# Mutating a nanobody against a DUF4097 domain-containing protein

The target is a DUF4097 domain-containing protein from Cystobacterineae: MVKVPRDSSLEASSVNAPVKVSGVAGEQEVSVVAGDVSVKGSRGNLEVAAVSGNVELVPESLADTEVSTVSGNVKLKLPKGAGANVQFSSVGGTFNGRDVSLGSSSKKYGNGEHDVEVSTVGGALDVQSE

Starting nanobody, numbered sequentially rather than by an antibody scheme: EVQLVESGGGLVQPGGSLRLSCAASGFPSSRSSLSWVRQAPGKGLEWIGRISSLGRTDYNPSLKSLVTISRDNSKNTLYLQMNSLRAEDTATYYCAKGAWIRIGGHPILIGPYYWGQGTTVTVSS

The two are predicted to dock like this:
């Protein structure tokens, strides 16, 4: 787990250890194999890749986001009033409980200001808005 | 629907240069992460490099001095500039989208979800 000043950018990777990042304002690139990823309090663009580890993203302010997994699940908690244009692509995963087979599904939140791209083989994407 | 279309291949003399293009469509963002791979005749796939959604480039260390990856987001186009080409660079070159894991400074492509038909480069006198 790495904790840095709020205005810094971050690049982190792990095979088995969890990666937990809090309060980073700059761009973040995180890669794991099996460890879970938790990114909270983010304000910049995010790129996250995980094979089987689960990914939880809780931005302070939403920016463009790309997540790729094989079987790991993704949870994105949108900050209040955030605009997101979410596209989910999978072989056999689910988006908010709905199957997406060999294709993609999209959903606009708010004004759709920021692009959120999630790709997986068989993981789930849960987008929580409020 | 996602489409990746490579172009710019052809015959080039040893020592020459060539710029390959990959037109990408059907992605939600012009910043989607993409990679270049190649396959020489009778050989397996060899990873060349990638550009991440954050604009970071990573290269196969054995090819790093010969190639440069760039992107024009306004045209949704990925480029591969190759210089000082050698006969062993003869291959079909592909643009691909897949999951990336970086371990010990080595990016690993895991199961590309999409790739194009490829463009063939022949380096020969």
């Amino acid at each position: 787990m790495v904790k840095v000043p709020r205005d810094s950018s971050l690049e982190a990777s792990s095979v088995n250890a969890p990666v937990k990042v809090s309060g980073v304002a700059g761009e973040q690139e995180v890669s794991v194999v099996a460890g879970d990823v938790s990114v909270k309090g983010s304000r910049g663009n995010l790129e996250v890749a995980a094979v089987s580890g689960n990914v939880e993203l809780v931005p302070e302010s939403l920016a463009d986001t790309e997540v790729s997994t094989v079987s790991g699940n993704v949870k994105l908690k949108l900050p209040k009033g955030a605009g997101a244009n979410v596209q989910f692509s999978s072989v056999g995963g689910t988006f908010n409980g709905r199957d997406v087979s060999l294709g993609s599904s999209s959903k606009k939140y708010g004004n759709g200001e920021h692009d959120v791209e999630v790709s997986t083989v068989g993981g789930a994407l849960d987008v929580q808005s409020e | 629907e996602v489409q990746l279309v490579e172009s710019g291949g052809g015959l080039v003399q040893p020592g020459g240069s060539l710029r390959l293009s990959c037109a990408a469509s059907g992605f939600p963002s012009s910043r989607s992460s993409l990679s270049w791979v190649r396959q020489a005749p009778g050989k397996g796939l060899e990873w060349i490099g990638r550009i991440s959604s954050l604009g970071r480039t990573d290269y196969n260390p054995s090819l790093k001095s010969l190639v440069t990856i760039s992107r024009d987001n306004s045209k949704n186009t990925l480029y591969l500039q190759m210089n000082s080409l050698r006969a062993e660079d003869t291959a079909t070159y592909y643009c691909a989208k897949g999951a990336w894991i970086r371990i010990g400074g080595h990016p690993i492509l895991i199961g590309p979800y999409y790739w194009g038909q490829g463009t063939t480069v022949t380096v020969s006198s």

All the structures and binding outcomes here come from computation, and none has been measured.

## CDR3 and CDR1 on the target's strands

The first variant is A99L in CDR3, where the alanine only grazes target S68. Predicted binding is about the same, so the starting design remains the incumbent, the best design so far. The leucine packs against target A49, S68 and T69, but binder S52 loses its hydrogen bond to target E47 and binder P28 leaves target Q87. Gains and losses may cancel.

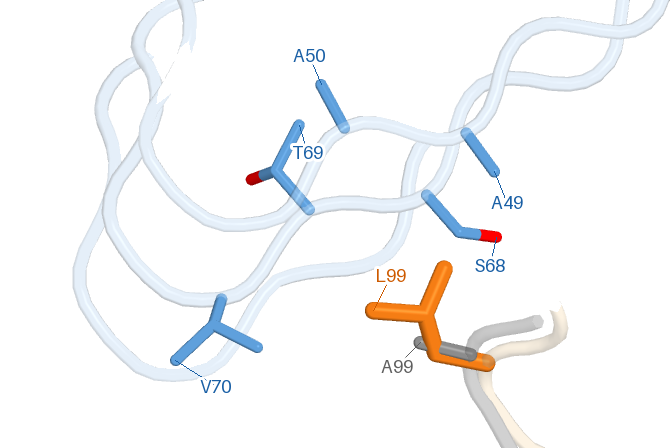
A99L beside target A49, A50, S68, T69 and V70, with the old side chain gray, the new one orange and the target blue. The close-ups each come from a single predicted structure, whose polar contacts are dashed; only those that persist from model to model count as bonds in the text.

G26S/P28N/R31L/K97E changes CDR1 and the base of CDR3. G26 brushes target Q87, P28 rests on target Q87 and E117, R31 forms a salt bridge with target D64, and K97 pairs with target E66 and E117. The modelled interface is far less stable, and no reliable pose emerges. Removing positive charges and putting a glutamate beside target glutamates is a likely cause, though no single mutation can be blamed.

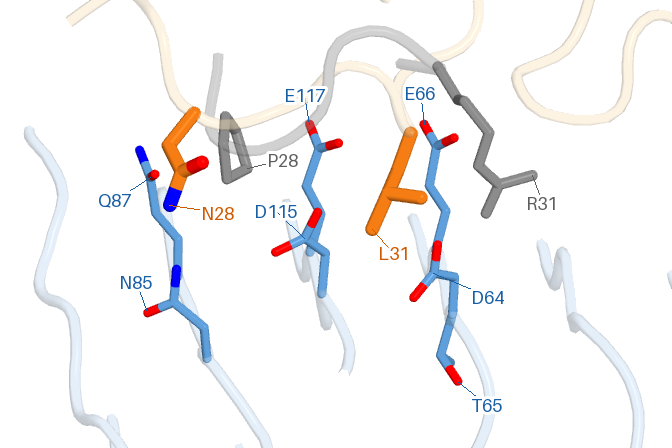
P28N and R31L, laid onto the earlier pose, near target D64, E66, Q87 and E117.

P28Y/S32K/S33N/A99Q again replaces the proline and alanine, along with S32 and S33, which hydrogen-bond to target E117 and E66 respectively. Grafting this set onto the incumbent loosens its predicted grip. The binder cannot be placed with confidence, so there are no new contacts to interpret. All the replacements are larger and may crowd a close fit.

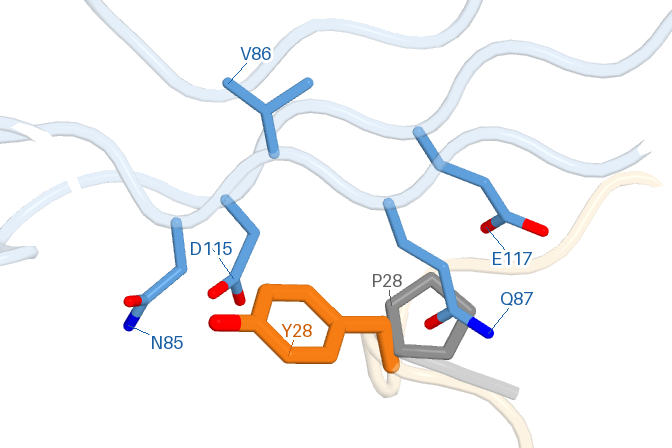
P28Y with target N85, Q87, D115 and E117.

A99L/W100F/I101L/Y113F stays within CDR3. A99 and W100 lightly touch target S68 and A49 respectively, and I101 lies against target A50 and V51. Y113 hydrogen-bonds to the backbone of target T69 and packs against target S119, T120 and V121. The computed verdict is stabilizing, and this variant becomes the incumbent.

L99 now covers target A49, S68 and T69, L101 sits on target S31 and A49, and F100 remains peripheral. F113, lacking the hydroxyl, gives up the hydrogen bond but keeps target V121. These nonpolar side chains plausibly fit well over the small residues of this surface. A99L alone is neutral, so the gain appears to need at least one of its companions.

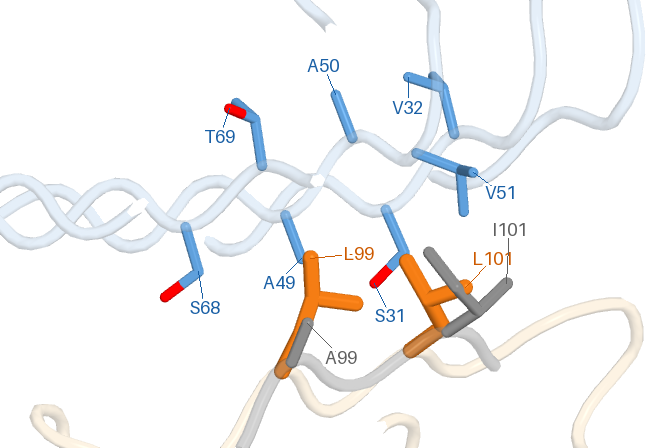
I101L and A99L against target S31, A49, A50, V51, S68 and T69.

S29V replaces a CDR1 serine that just reaches target D115. Binding is predicted to be weaker. The valine finds no lasting contact, and although binder R31 gains a salt bridge to target D115, binder K97 loses its bridge to target E66 and binder P28 leaves target E117. A branched, nonpolar side chain may shift the loop unfavorably.

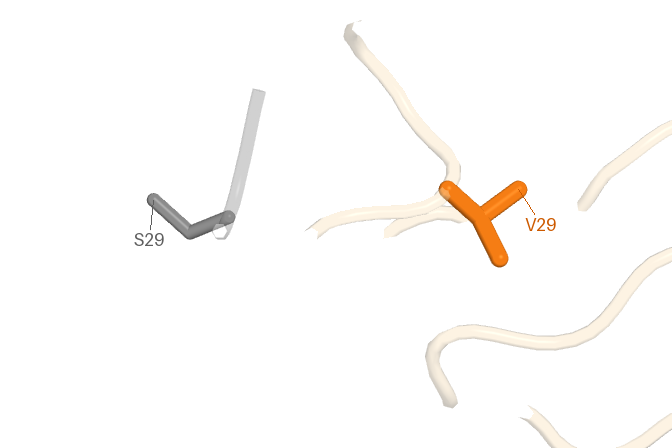
S29V, with the old binder laid onto the new pose and no target residue close enough to draw.

P28K/K97Y changes the proline lying against target Q87, D115 and E117 and the lysine paired with target E66 and E117. The interface is expected to be much less stable, and the binder has no dependable pose. Tyrosine cannot replace those salt bridges, and a lysine at 28 apparently does not compensate. Both variants that remove K97 also remove P28, so the two losses cannot be separated.

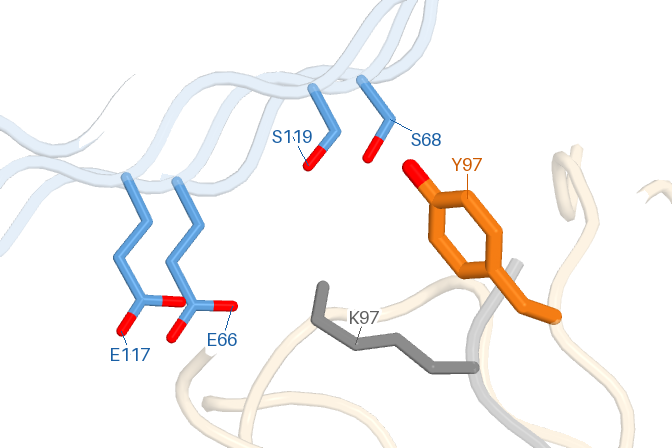
K97Y facing target E66, S68, E117 and S119.

## The far side of CDR3 and the CDR1 rim

G111L adds a side chain at a CDR3 position with no steady hold on the target. It improves the modelled grip and is carried forward. The leucine only skims target V70, while binder F113 gains packing against target S119. With so little direct contact, part of the benefit may come from making the loop less flexible.

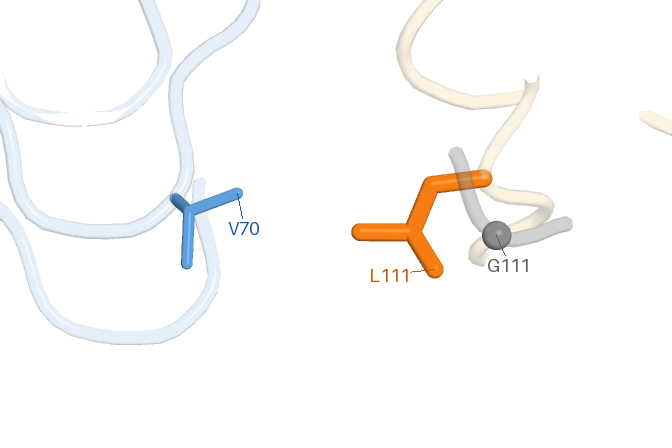
G111L next to target V70.

P28T/S32R/L101A/L111G restores that glycine, removing the light contact with target V70. It also replaces P28 on target Q87, D115 and E117, S32 with its hydrogen bond to target E117, and L101 on target S31, V32 and A49. The prediction is destabilizing for binding.

T28 hydrogen-bonds to target Q87, and R32 forms a salt bridge with target E117 while binder K97 loses its own. A101 hardly reaches target S31, and G111 holds nothing. The new polar contacts probably fail to repay the lost packing.

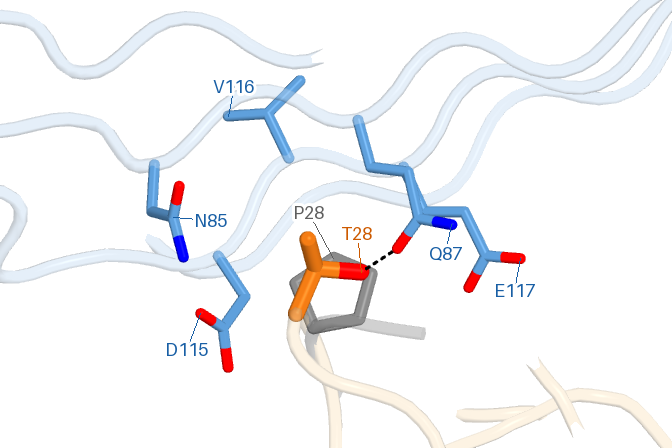
P28T among target N85, Q87, D115 and E117.

S29I revisits the serine that, in this incumbent, packs against target D115. Computed binding is weaker. The isoleucine makes no steady contact, echoing valine and suggesting that a small polar residue suits this spot beside an aspartate better than a branched hydrophobic one.

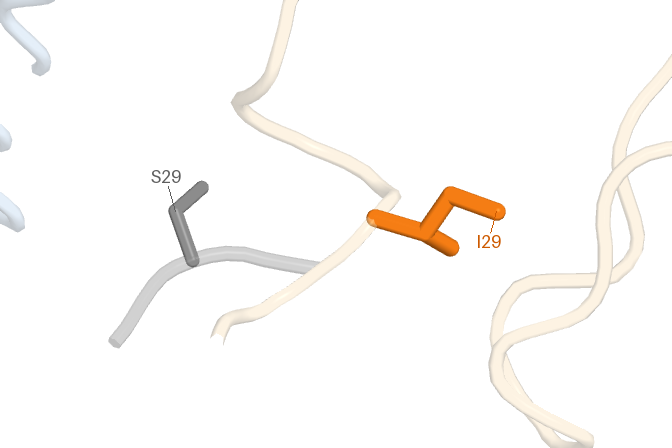
S29I, with the old binder laid onto the new pose and no target residue within drawing distance.

Y114I replaces a CDR3 tyrosine that brushes target S89 and G103. The modelled interface is about as stable as before, and the incumbent stays. The isoleucine does not engage the target, so the tyrosine's light contacts seem to contribute little in this design.

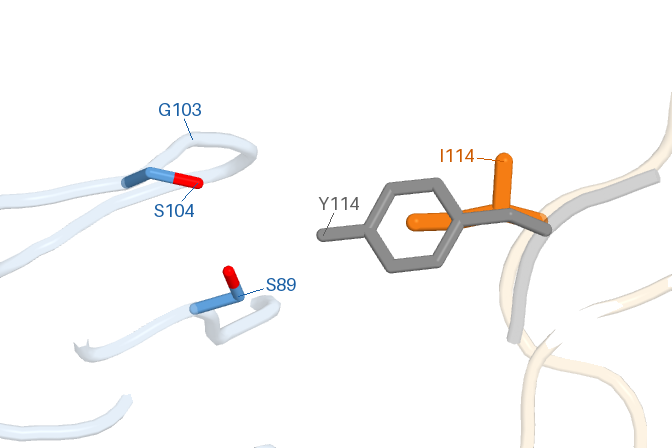
Y114I near target S89, G103 and S104.

G26S, now on its own, changes a CDR1 glycine whose backbone hydrogen-bonds to target Q87. Grafting it onto the incumbent leaves the predicted grip essentially unchanged, and it is not kept. The serine merely grazes target Q87, which suggests that the bond is dispensable and that G26S is not the main problem in G26S/P28N/R31L/K97E.

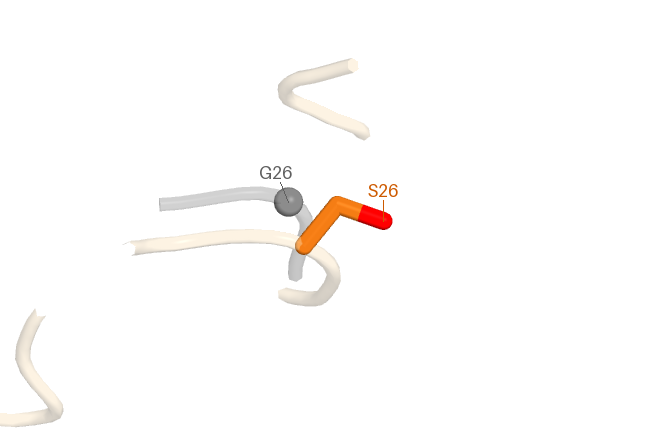
G26S, with no target residue near enough to show.

## CDR2 and CDR1 along the glutamates

L54A/R56K alters CDR2, where L54 lies across target E27, E29, N45 and E47 and R56 forms a salt bridge with target E11. The change is computed to destabilize binding. A54 barely reaches target E27, K56 has no stable partner, and binder S53 loses its contacts with target E66. Alanine is probably too short to cover this patch, and lysine keeps the charge without arginine's reach or broad hydrogen-bonding group. Either mutation could be responsible.

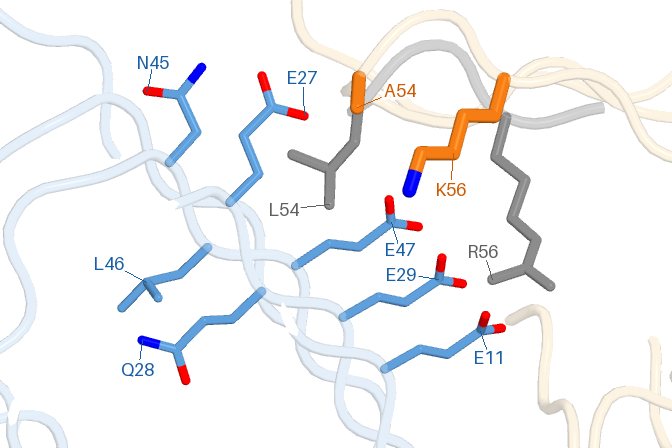
L54A and R56K with target E11, E27, E29, N45 and E47.

S32N swaps the CDR1 serine that hydrogen-bonds to target E117 for a somewhat larger neutral residue. Predicted binding is stronger, making this the incumbent. N32 packs against target E117 and binder Y114 settles on target S89, although binder K97 loses its salt bridge to target E117. These contacts do not clearly explain the gain.

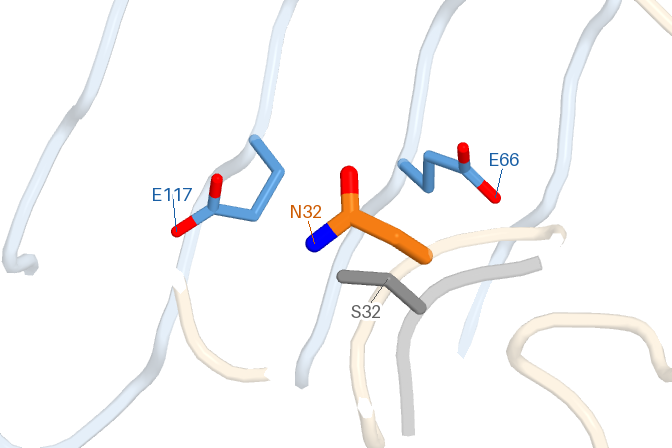
S32N beside target E66 and E117.

S53D/L109I pairs a CDR2 mutation with one in CDR3. S53 hydrogen-bonds to target E47 and E66, while L109 only skims target V51. The predicted interface is far less stable. The pose shifts, leaving D53 loosely near target D115 and I109 near target V70, and CDR1 loses contacts with target Q87, D115 and E117. Repulsion between the new aspartate and the glutamates is the likeliest reason, though S53D is not tested alone.

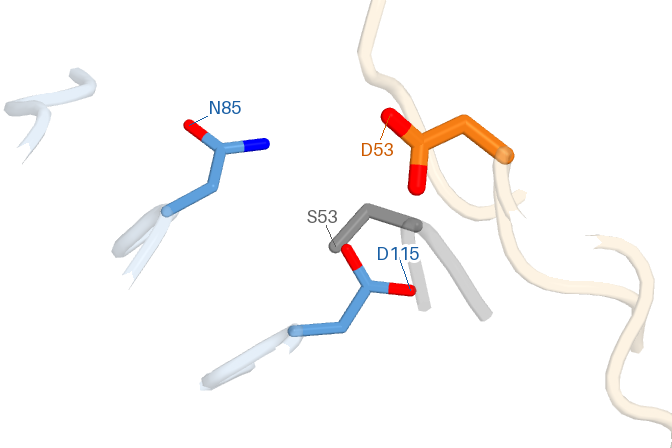
S53D near target N85 and D115, with the old binder laid onto the new pose.

## The CDR3 flanks and the contact with target E117

P112L changes a CDR3 proline that has no persistent target contact. Adding it to the incumbent greatly loosens the modelled grip. The leucine has no steady contact either, yet binder R31 comes off target D115 and binder N32 off target E117, even as binder K97 regains that glutamate. Direct contacts cannot explain so large a loss, and the proline's rigid backbone may be holding CDR3 in shape.

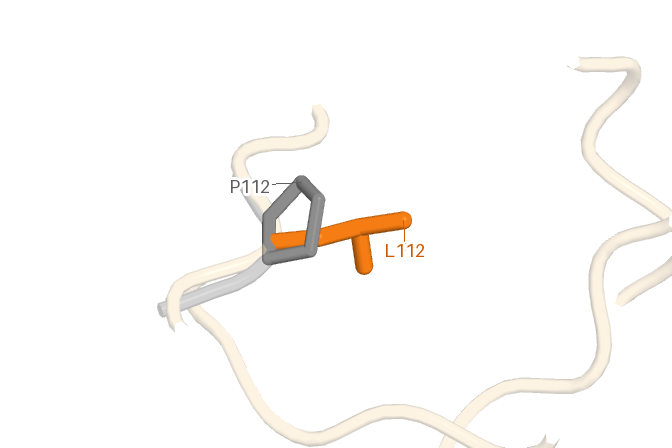
P112L, with no target residue close enough to appear.

N32S/G98F replaces the asparagine resting on target E117 and a CDR3 glycine that grazes target S68. The predicted verdict is stabilizing, and the variant takes over as incumbent. S32 again hydrogen-bonds to target E117. Binder P28, S29 and S33 gain contacts with target Q87, D115 and E66 respectively, while binder R31 leaves target D115.

F98 itself makes no steady target contact. Still, it is the only difference from the incumbent that preceded S32N, so the gain over that design points to G98F. It may brace the loops from within.

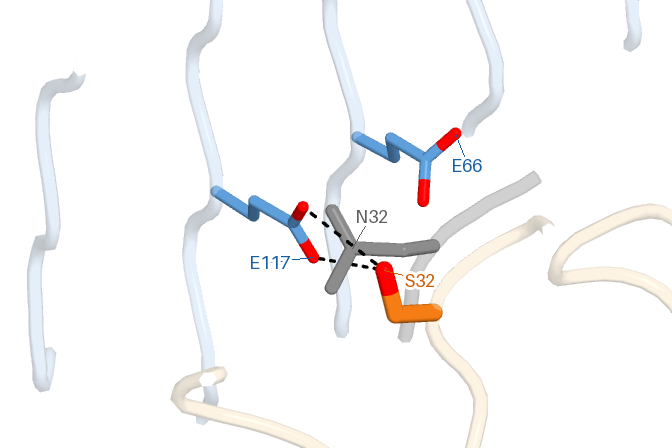
N32S beside target E66 and E117.

S32R, on its own, replaces that serine and its hydrogen bond to target E117. Binding is expected to be weaker. The arginine forms a salt bridge with target E117, but binder G26 loses target Q87 and binder P28 lifts off target Q87 and E117. Since serine and asparagine both fit here, the long side chain probably displaces CDR1 despite its complementary charge.

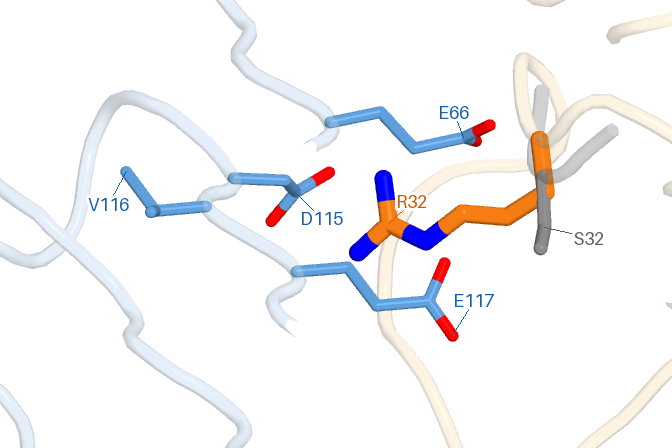
S32R with target E66, D115, V116 and E117.

## The whole interface

The best design carries G98F/A99L/W100F/I101L/G111L/Y113F and is predicted to bind far better than the start, with a confidently modelled interface.

Its sequence: EVQLVESGGGLVQPGGSLRLSCAASGFPSSRSSLSWVRQAPGKGLEWIGRISSLGRTDYNPSLKSLVTISRDNSKNTLYLQMNSLRAEDTATYYCAKFLFLRIGGHPILILPFYWGQGTTVTVSS

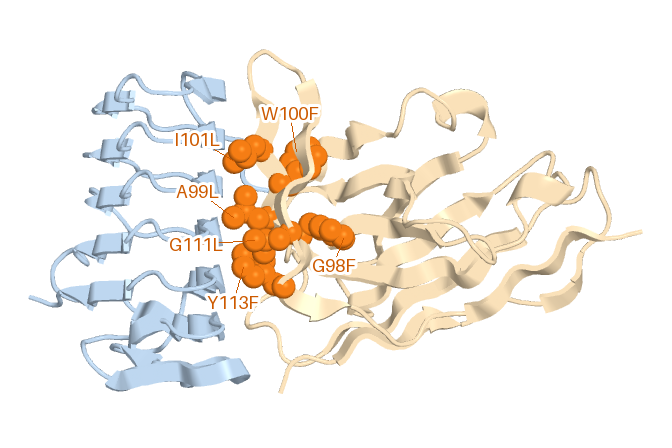
The final complex, with the target pale blue, the binder pale orange and the side chains that differ from the start as orange spheres.

The predictions favor positive charges and small hydrogen-bond donors opposite this target's acidic residues. Binder K97 pairs with target E66 and E117, and binder R31 with target D64, while binder R50, R56 and R102 engage the cluster of target E11, E29 and E47. Binder S32, S33 and S53 hydrogen-bond to glutamates, with binder P28 and L54 packing alongside. All are present from the start, and most are never tested singly.

In CDR3, the predictions favor nonpolar side chains over the target's small, uncharged residues: L99 on target S68, T69 and V70, L101 on target S31 and A49, L111 on target V121, and F113 on target S68, S119 and T120. They also favor binder F98 and P112, probably for loop shape. Binder positions 26 and 114 tolerate the single mutations tried.

The predictions argue against branched hydrophobic residues at binder position 29, arginine at 32 and leucine in place of P112. Less certainly, because the mutations come in groups, they also disfavor acidic residues at binder positions 53 and 97, replacing P28, and shortening L54, R56 or L101.